Interviewer: The target is a protein translation factor SUI1 homolog from the TACK group, with this sequence: MIDPVTGLPVELLPFEEIEKEELVVKVKMDLRKSKKVTIVEGLSYPEEEMRSLLKEMKRRLSCGGTFKDGVILLQGDHRREVKRILMERGIPEERIEVL

The starting design is a 94-residue minibinder: ESEEELAEKFKEKLEEYMEGYNGDATKRVLRLAKKRNISDKKDLLALVTKAKKEAKENGEDYEQYEFAYDNFVDLADDYSEEEFKNLLKRYLVQ

Modelled complex:
């Protein structure tokens, strides 16, 4: 089973020296032209699954967004709701850093 | 849902997109679509792609068009091709 955050087999995680920032998905807010954008980075899903996740987020959060260079970008500050969606997808809370 | 309720929901979603980061790109594409009498999904998306290319060539903020493209795709997915065409045409005439 492949860990969706590191992209490694889950059996290797306890035995590998993995930097902390590689173990977490980051959910942060940025300002672009004075508009809030939610940025989700650090996921290693295949592109097809990433686009499916993006579509689910856009539908559930009623917001616009795009996927670029392995990063999900959403219009507005949706950090709390994004964390909840990621947890539903099986990512443990301690592996999600909201910034 | 009535035609009027659908048209109002469509308008509200477009206005929501126009308030976000990609607002200037969305407005520009819609103005061009009105001028060129474009209301079909395929032609609208081609117009976004062309506008993105022109912005990139001019050293402008082309990233707004990437948001606009995906937002238009999502909007169109909620309707049949004929519904989308009719709703967009109705919006642009107003």
């Amino acid at each position: 089973m492949i860990d969706p955050v590191t992209g490694l087999p889950v059996e290797l995680l306890p035995f590998e020296e993995i930097e902390k920032e590689e173990l977490v998905v980051k959910v942060k807010m940025d300002l672009r032209k004075s508009k809030k954008v939610t940025i989700v980075e650090g996921l290693s899903y295949p592109e097809e699954e990433m686009r499916s996740l993006l579509k689910e987020m856009k539908r559930r959060l009623s917001c616009g967004g795009t996927f670029k260079d392995g990063v999900i970008l959403l219009q507005g500050d949706h950090r709390r709701e994004v964390k909840r969606i990621l947890m539903e997808r099986g990512i443990p809370e301690e592996r999600i850093e909201v910034l | 849902e009535s035609e009027e309720e659908l048209a109002e929901k469509f308008k509200e979603k477009l206005e929501e997109y126009m308030e976000g980061y990609n607002g200037d790109a969305t407005k520009r594409v819609l103005r061009l679509a009105k001028k060129r009498n474009i209301s079909d999904k395929k032609d609208l998306l081609a117009l976004v792609t062309k506008a993105k290319k022109e912005a990139k060539e001019n050293g402008e903020d082309y990233e707004q068009y990437e948001f606009a493209y995906d937002n238009f795709v999502d909007l169109a997915d909620d309707y049949s091709e004929e519904e989308f065409k009719n709703l967009l045409k109705r919006y642009l005439v107003q």

What does the site look like?

Designer: It is rich in positive charge. The target's strands supply Arg32, Lys35, Val37, Gly65, Thr66, Phe67, Lys68, Leu73 and Gln75. Its loops add Lys33, Ser62, Cys63 and Gly64, and its helical part adds Arg51, Lys55 and Lys58. All structures and outcomes here are computed rather than measured, so real binding may differ. Each variant is compared with the parent, the best design so far.

Interviewer: What does Tyr21→Trp + Asp77→Met do, in a binder loop and helix 4 respectively?

Designer: The starting design has no reliable placement on the target, so its residues have no contacts to describe. This variant ranks lower and is also unplaced. It enlarges an aromatic ring and removes a negative charge, and the two effects can't be separated.

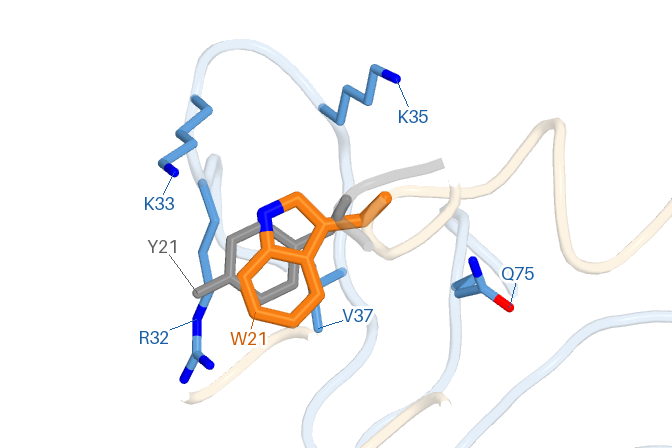
Tyr21→Trp, with the old side chain in gray, the new one in orange, and target Arg32, Lys33, Lys35, Val37 and Gln75 in blue. These views use one predicted model apiece and draw its polar contacts as dashes; the text counts only contacts that most of the models share.

Interviewer: And Gln64→Glu, in helix 4?

Designer: Predicted affinity is about the same. An added acid might seem to suit a basic site, but the pose stays uncertain and the edit isn't kept.

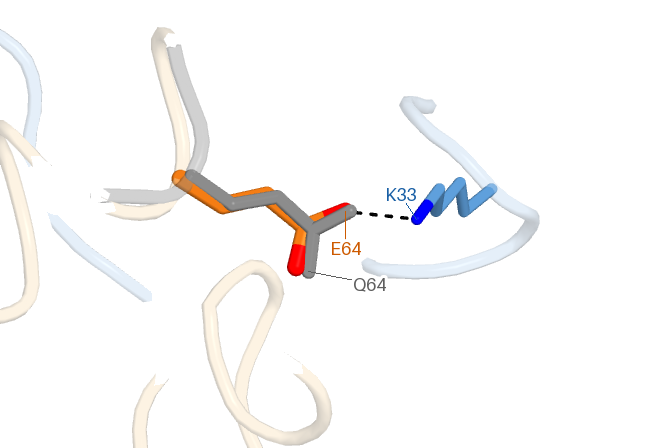
Gln64→Glu, shown with target Lys33.

Interviewer: What about Glu66→Trp in the same helix?

Designer: It is computed to be unfavorable. No clear pose emerges, so I can only suggest that a bulky ring suits this positive surface less than an acid does.

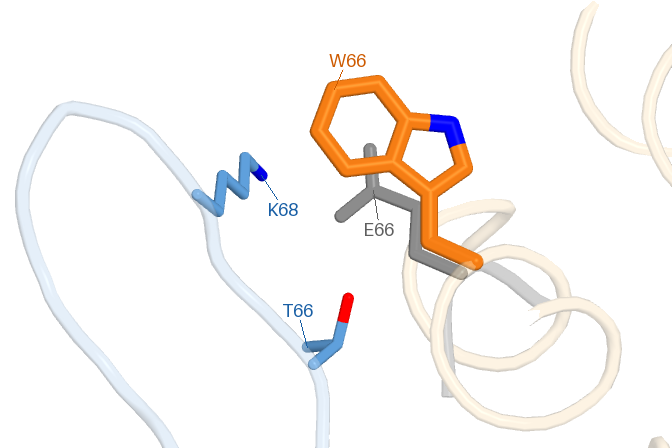
Glu66→Trp, with target Thr66 and Lys68.

Interviewer: How does Glu16→His fare, in helix 1?

Designer: It ranks about level with the parent, which stays. The histidine just grazes target Ser62 and Gln75, perhaps too lightly to matter.

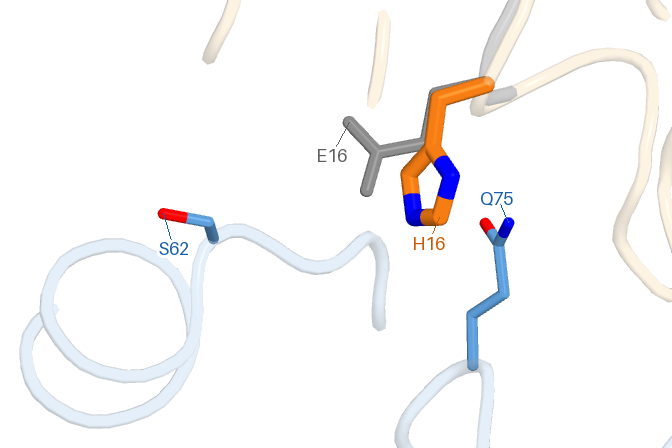
Glu16→His, with target Ser62 and Gln75.

Interviewer: Suppose a loop edit and a helix 4 edit come together, as Asp61→Pro + Asp77→Leu?

Designer: Predicted affinity decreases, and the binder's position remains unresolved. Losing two acids may weaken attraction to the target, or proline may constrain the loop awkwardly.

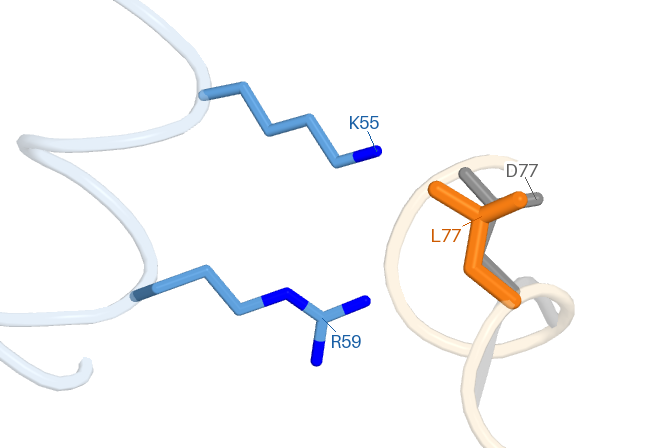
Asp77→Leu, with target Lys55 and Arg59.

Interviewer: What happens with Glu63→Pro, early in helix 4?

Designer: It is predicted to be harmful. There are no dependable contacts to explain why, though proline removes both the charge and a backbone hydrogen bond donor.

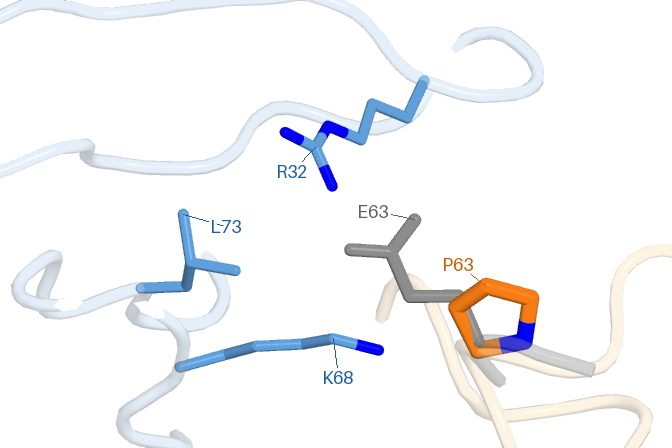
Glu63→Pro, with target Arg32, Lys68 and Leu73.

Interviewer: And Asp61→Ser by itself, in the loop?

Designer: That ranks lower, again without a settled pose. Both serine and the earlier proline remove this acid, which hints that its charge is useful.

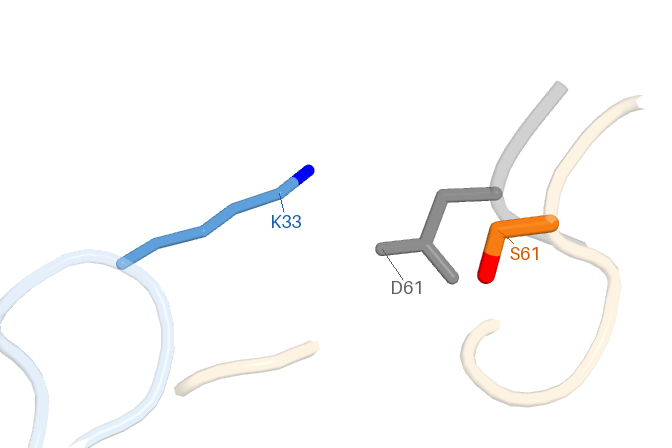
Asp61→Ser, shown with target Lys33.

Interviewer: What about shortening side chains in helices 1 and 4, with Glu16→Asp + Phe67→Ala?

Designer: The pair is expected to reduce affinity. Removing the binder's aromatic ring is the more drastic change, but with two edits and no trustworthy pose, I can't assign the loss to it.

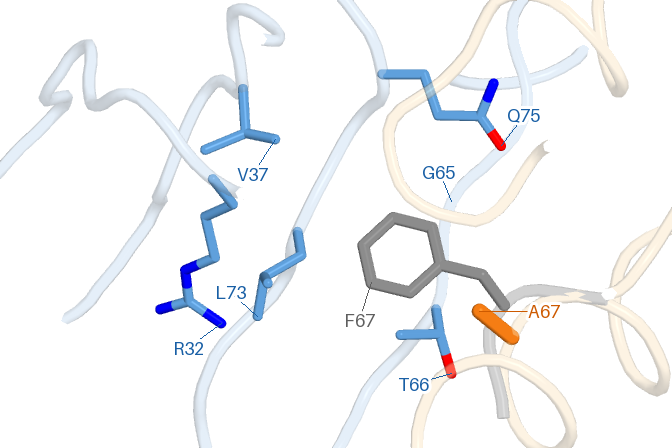
Binder Phe67→Ala, with target Arg32, Val37, Gly65, Thr66, Leu73 and Gln75.

Interviewer: How about Phe67→Met + Asp70→Asn, both in helix 4?

Designer: This is computed to be unfavorable, and the placement is still unclear. Methionine stays hydrophobic but lacks the flat ring, while asparagine keeps the shape but lacks the charge. Either difference could matter.

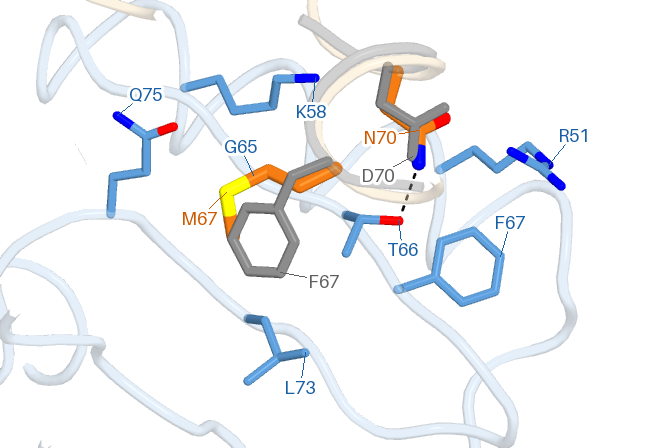
Binder Phe67→Met + Asp70→Asn, with target residues including Arg51, Lys58, Thr66 and Leu73.

Interviewer: What does Gln64→Lys do in helix 4?

Designer: Predicted affinity decreases. Glutamate here makes little difference, so the basic target may be repelling the added positive charge, although there is no firm pose to support that.

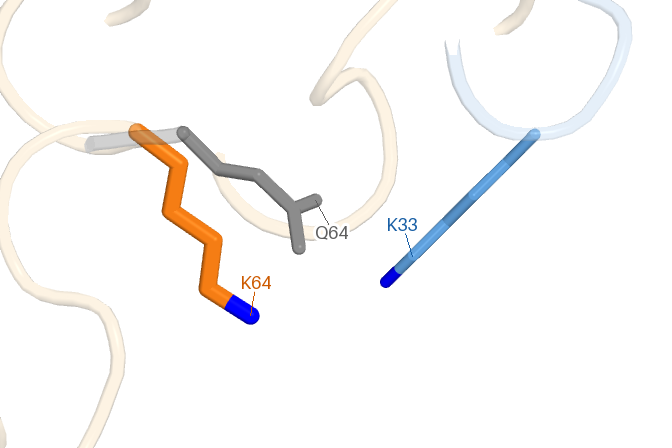
Gln64→Lys, shown with target Lys33.

Interviewer: And changing neighbors in that helix, with Glu63→Ala + Gln64→Tyr?

Designer: The variant ranks lower and finds no definite position. Like the proline variant, it loses the acid at binder position 63, but the tyrosine could also be responsible.

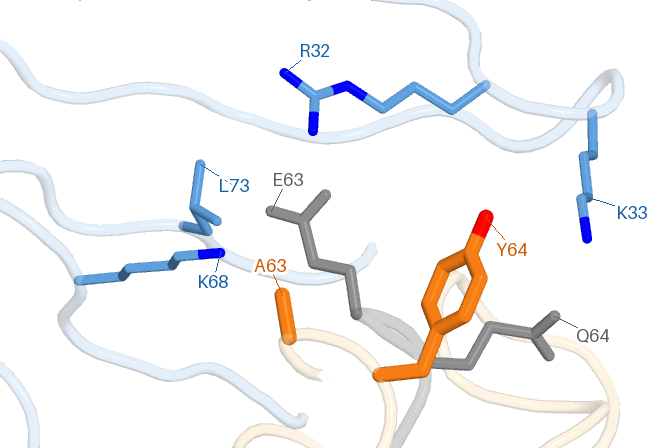
Glu63→Ala + Gln64→Tyr, with target Arg32, Lys33, Lys68 and Leu73.

Interviewer: What of Glu63→Arg + Asp70→Ser, also in helix 4?

Designer: Together they are predicted to be harmful. Contacts remain uncertain, but reversing one negative charge and removing another plausibly makes a poorer match for the site.

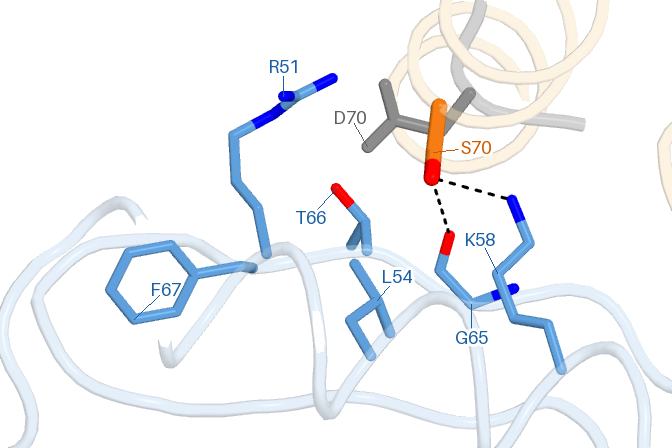
Asp70→Ser, with target residues including Arg51, Lys58 and Thr66.

Interviewer: How does Asn22→Ser fare, in the loop after helix 1?

Designer: The asparagine has no assignable contacts in the parent. With serine, predicted affinity increases greatly, and this variant becomes the parent. The binder now takes a defined pose, with Ser22 hydrogen bonding to target Gln75. The smaller side chain probably puts a polar group where the loop has room for it, helping the surrounding interface settle.

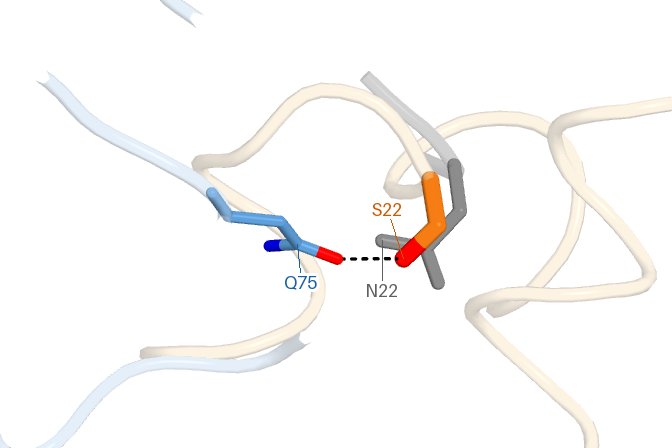
Asn22→Ser, shown with target Gln75.

Interviewer: On that parent, what does Glu16→Ile + Phe67→Tyr do?

Designer: In helix 1, Glu16 only brushes target Ser62 and Gln75. In helix 4, the binder's Phe67 lies against target Gly65, Thr66, Leu73 and Gln75. The pair is expected to enhance affinity, and both edits are carried forward. Ile16 rests against target Ser62, while Tyr67 keeps the ring's packing and adds a hydrogen bond to target Arg32. The gain could come from closer packing, the new hydroxyl or both, since neither edit appears alone.

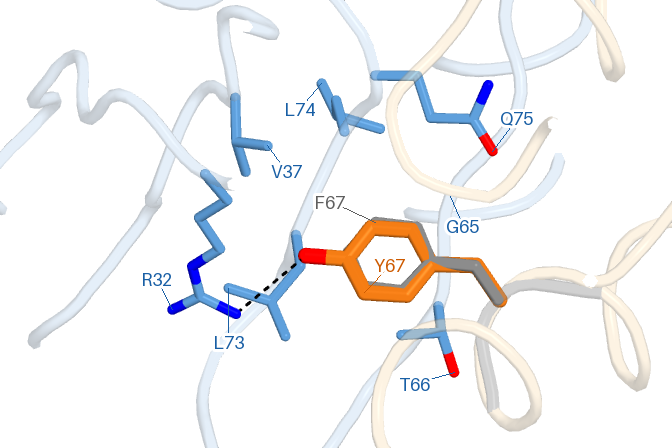
Binder Phe67→Tyr, with target residues including Arg32, Gly65, Thr66, Leu73 and Gln75.

Interviewer: What about Glu63→Lys in helix 4?

Designer: The parent's Glu63 forms salt bridges with target Arg32 and Lys68. This variant ranks far lower. The new lysine makes no lasting contact with the target, and the binder sits in a different pose. A positive side chain probably can't occupy the acid's place near two positive partners.

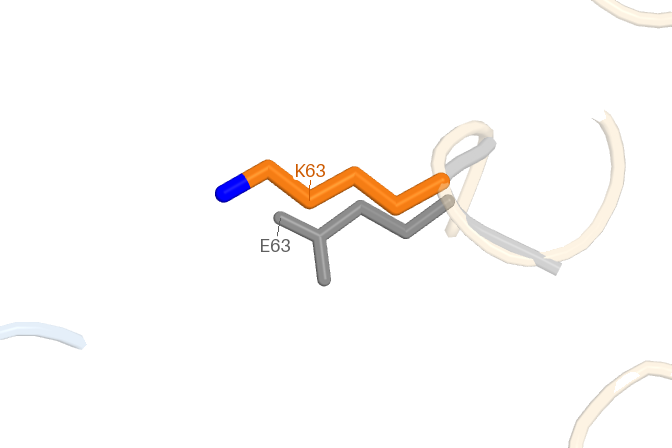
Glu63→Lys, with the old binder laid onto the new pose and no target residue near enough to draw.

Interviewer: And Ser22→His, in the loop?

Designer: Ser22 has its hydrogen bond to target Gln75. Replacing it is computed to be highly unfavorable. Histidine only skims target Lys33. The binder also loses the hydrogen bonds from Tyr17 and Asn71 to target Gln75, and the salt bridge from Glu63 to target Arg32.

Other contacts appear: binder Tyr21 leans on target Lys35 and makes a backbone hydrogen bond to Gln75, and binder Asp78 pairs with target Arg59. They apparently don't compensate. The ring may be too large for this spot, forcing its neighbors to rearrange.

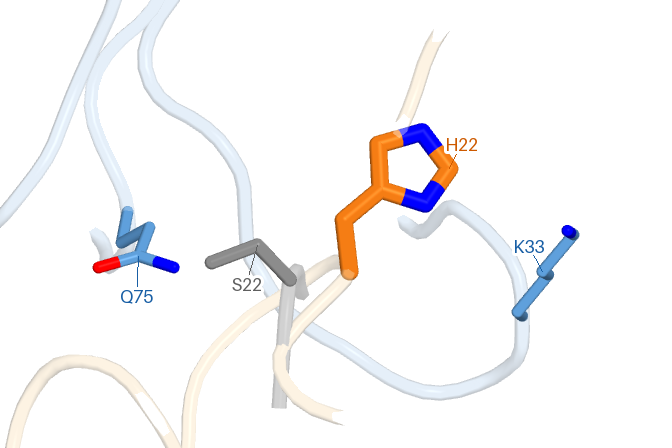
Ser22→His, with target Lys33 and Gln75.

Interviewer: What happens with Gly20→Gln in the same loop?

Designer: Gly20 makes only faint contact with target Lys35 and Gln75. Predicted affinity decreases sharply, and the binder can no longer be placed reliably. Such light contacts don't explain the loss. The loop may need a backbone shape that glycine adopts easily, or may have no room for a side chain.

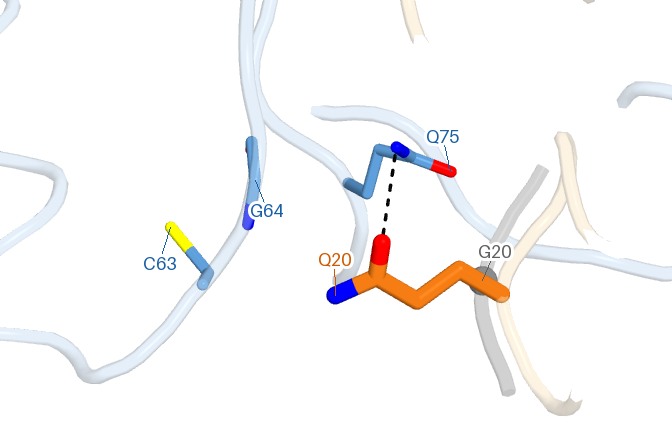
Gly20→Gln, with target Cys63, Gly64 and Gln75.

Interviewer: How about Glu19→Ala, at the end of helix 1?

Designer: Glu19 makes a backbone hydrogen bond to target Lys35. The edit is predicted to be harmless, with no clear benefit, so the parent stays. Alanine keeps the same bond, which is presumably why the side chain matters little.

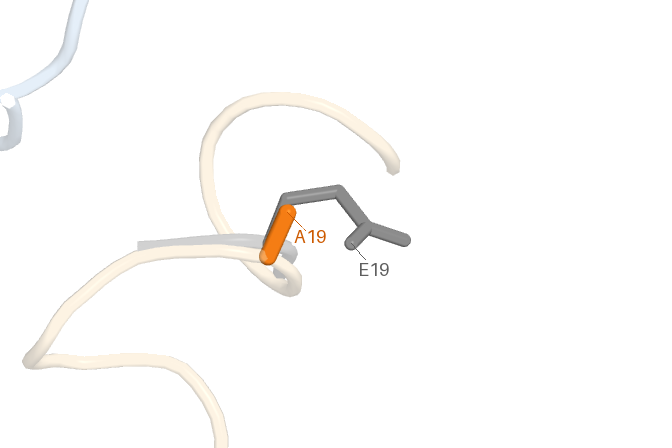
Glu19→Ala, with no target residue near enough to draw.

Interviewer: And Ser22→Arg + Glu63→Asp, in the loop and helix 4?

Designer: In the parent, Ser22 bonds to target Gln75, and Glu63 bridges target Arg32 and Lys68. The combination is expected to reduce affinity greatly. The arginine finds no stable partner, and the aspartate holds only target Lys68.

Elsewhere, binder Ile16 leaves target Ser62, binder Tyr21 leaves target Lys33, and binder Asn71 loses its bond to target Gln75. The binder's Asp74 and Asp77 gain packing against target Lys58 and Lys55, respectively. Arginine may crowd the loop, and aspartate may be too short to reach both partners, but their shares of the loss are unknown.

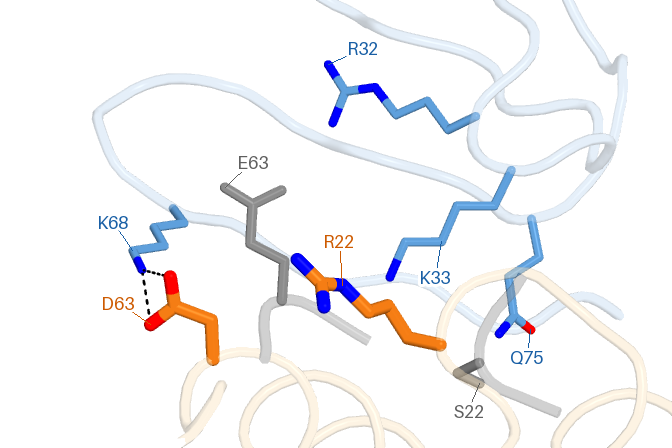
Ser22→Arg + Glu63→Asp, with target Arg32, Lys33, Lys68 and Gln75.

Interviewer: Which design ranks highest overall?

Designer: The one carrying Glu16→Ile + Asn22→Ser + Phe67→Tyr, which ranks far higher than the start and has a confidently predicted interface. Its sequence is: ESEEELAEKFKEKLEIYMEGYSGDATKRVLRLAKKRNISDKKDLLALVTKAKKEAKENGEDYEQYEYAYDNFVDLADDYSEEEFKNLLKRYLVQ

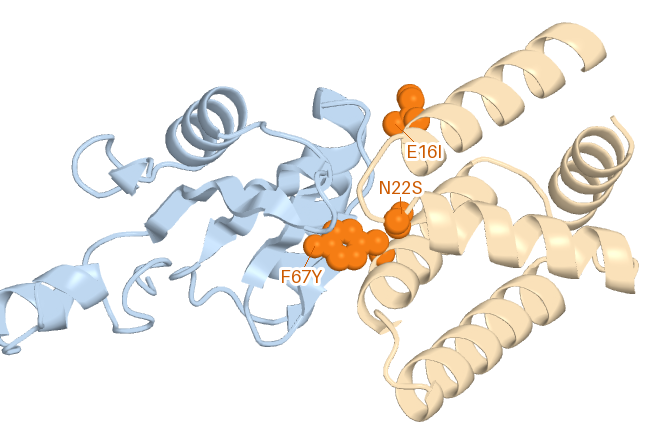
The whole final complex, with the target in pale blue, the binder in pale orange, and side chains that differ from the start as orange spheres.

Interviewer: So what does this target want from a binder?

Designer: The predictions favor a compact loop beside target Gln75, with glycine at binder position 20 and a small hydrogen-bonding serine at 22. Nearby, binder Tyr17 covers target Gly64 and makes a backbone hydrogen bond to Gln75, while binder Tyr21 lies against target Arg32, Lys33 and Val37. Binder position 19 contributes through its backbone and tolerates alanine.

They also favor an aromatic ring at binder position 67, over target Gly65, Thr66, Leu73 and Gln75. Tyrosine there and isoleucine at 16 are supported as a pair. Binder Asn71 adds hydrogen bonds to target Lys58, Gln75 and the backbone of Gly65.

Around this center, the modelled interface matches binder acids to target bases: Glu63 with Arg32 and Lys68, Asp24 with Lys33, Glu66 with Lys68, Asp70 with Arg51, Asp74 with Lys58, and Asp77 with Lys55. Binder Asp61 also rests on target Lys33. The evidence is strongest for Glu63, whereas Asp70 and Asp77 change only alongside other residues, and Asp24 and Asp74 are never varied.

The predictions argue against larger side chains at binder positions 20 and 22, positive charges at 63 and 64, and trading away the acids that pair with the target's lysines and arginines.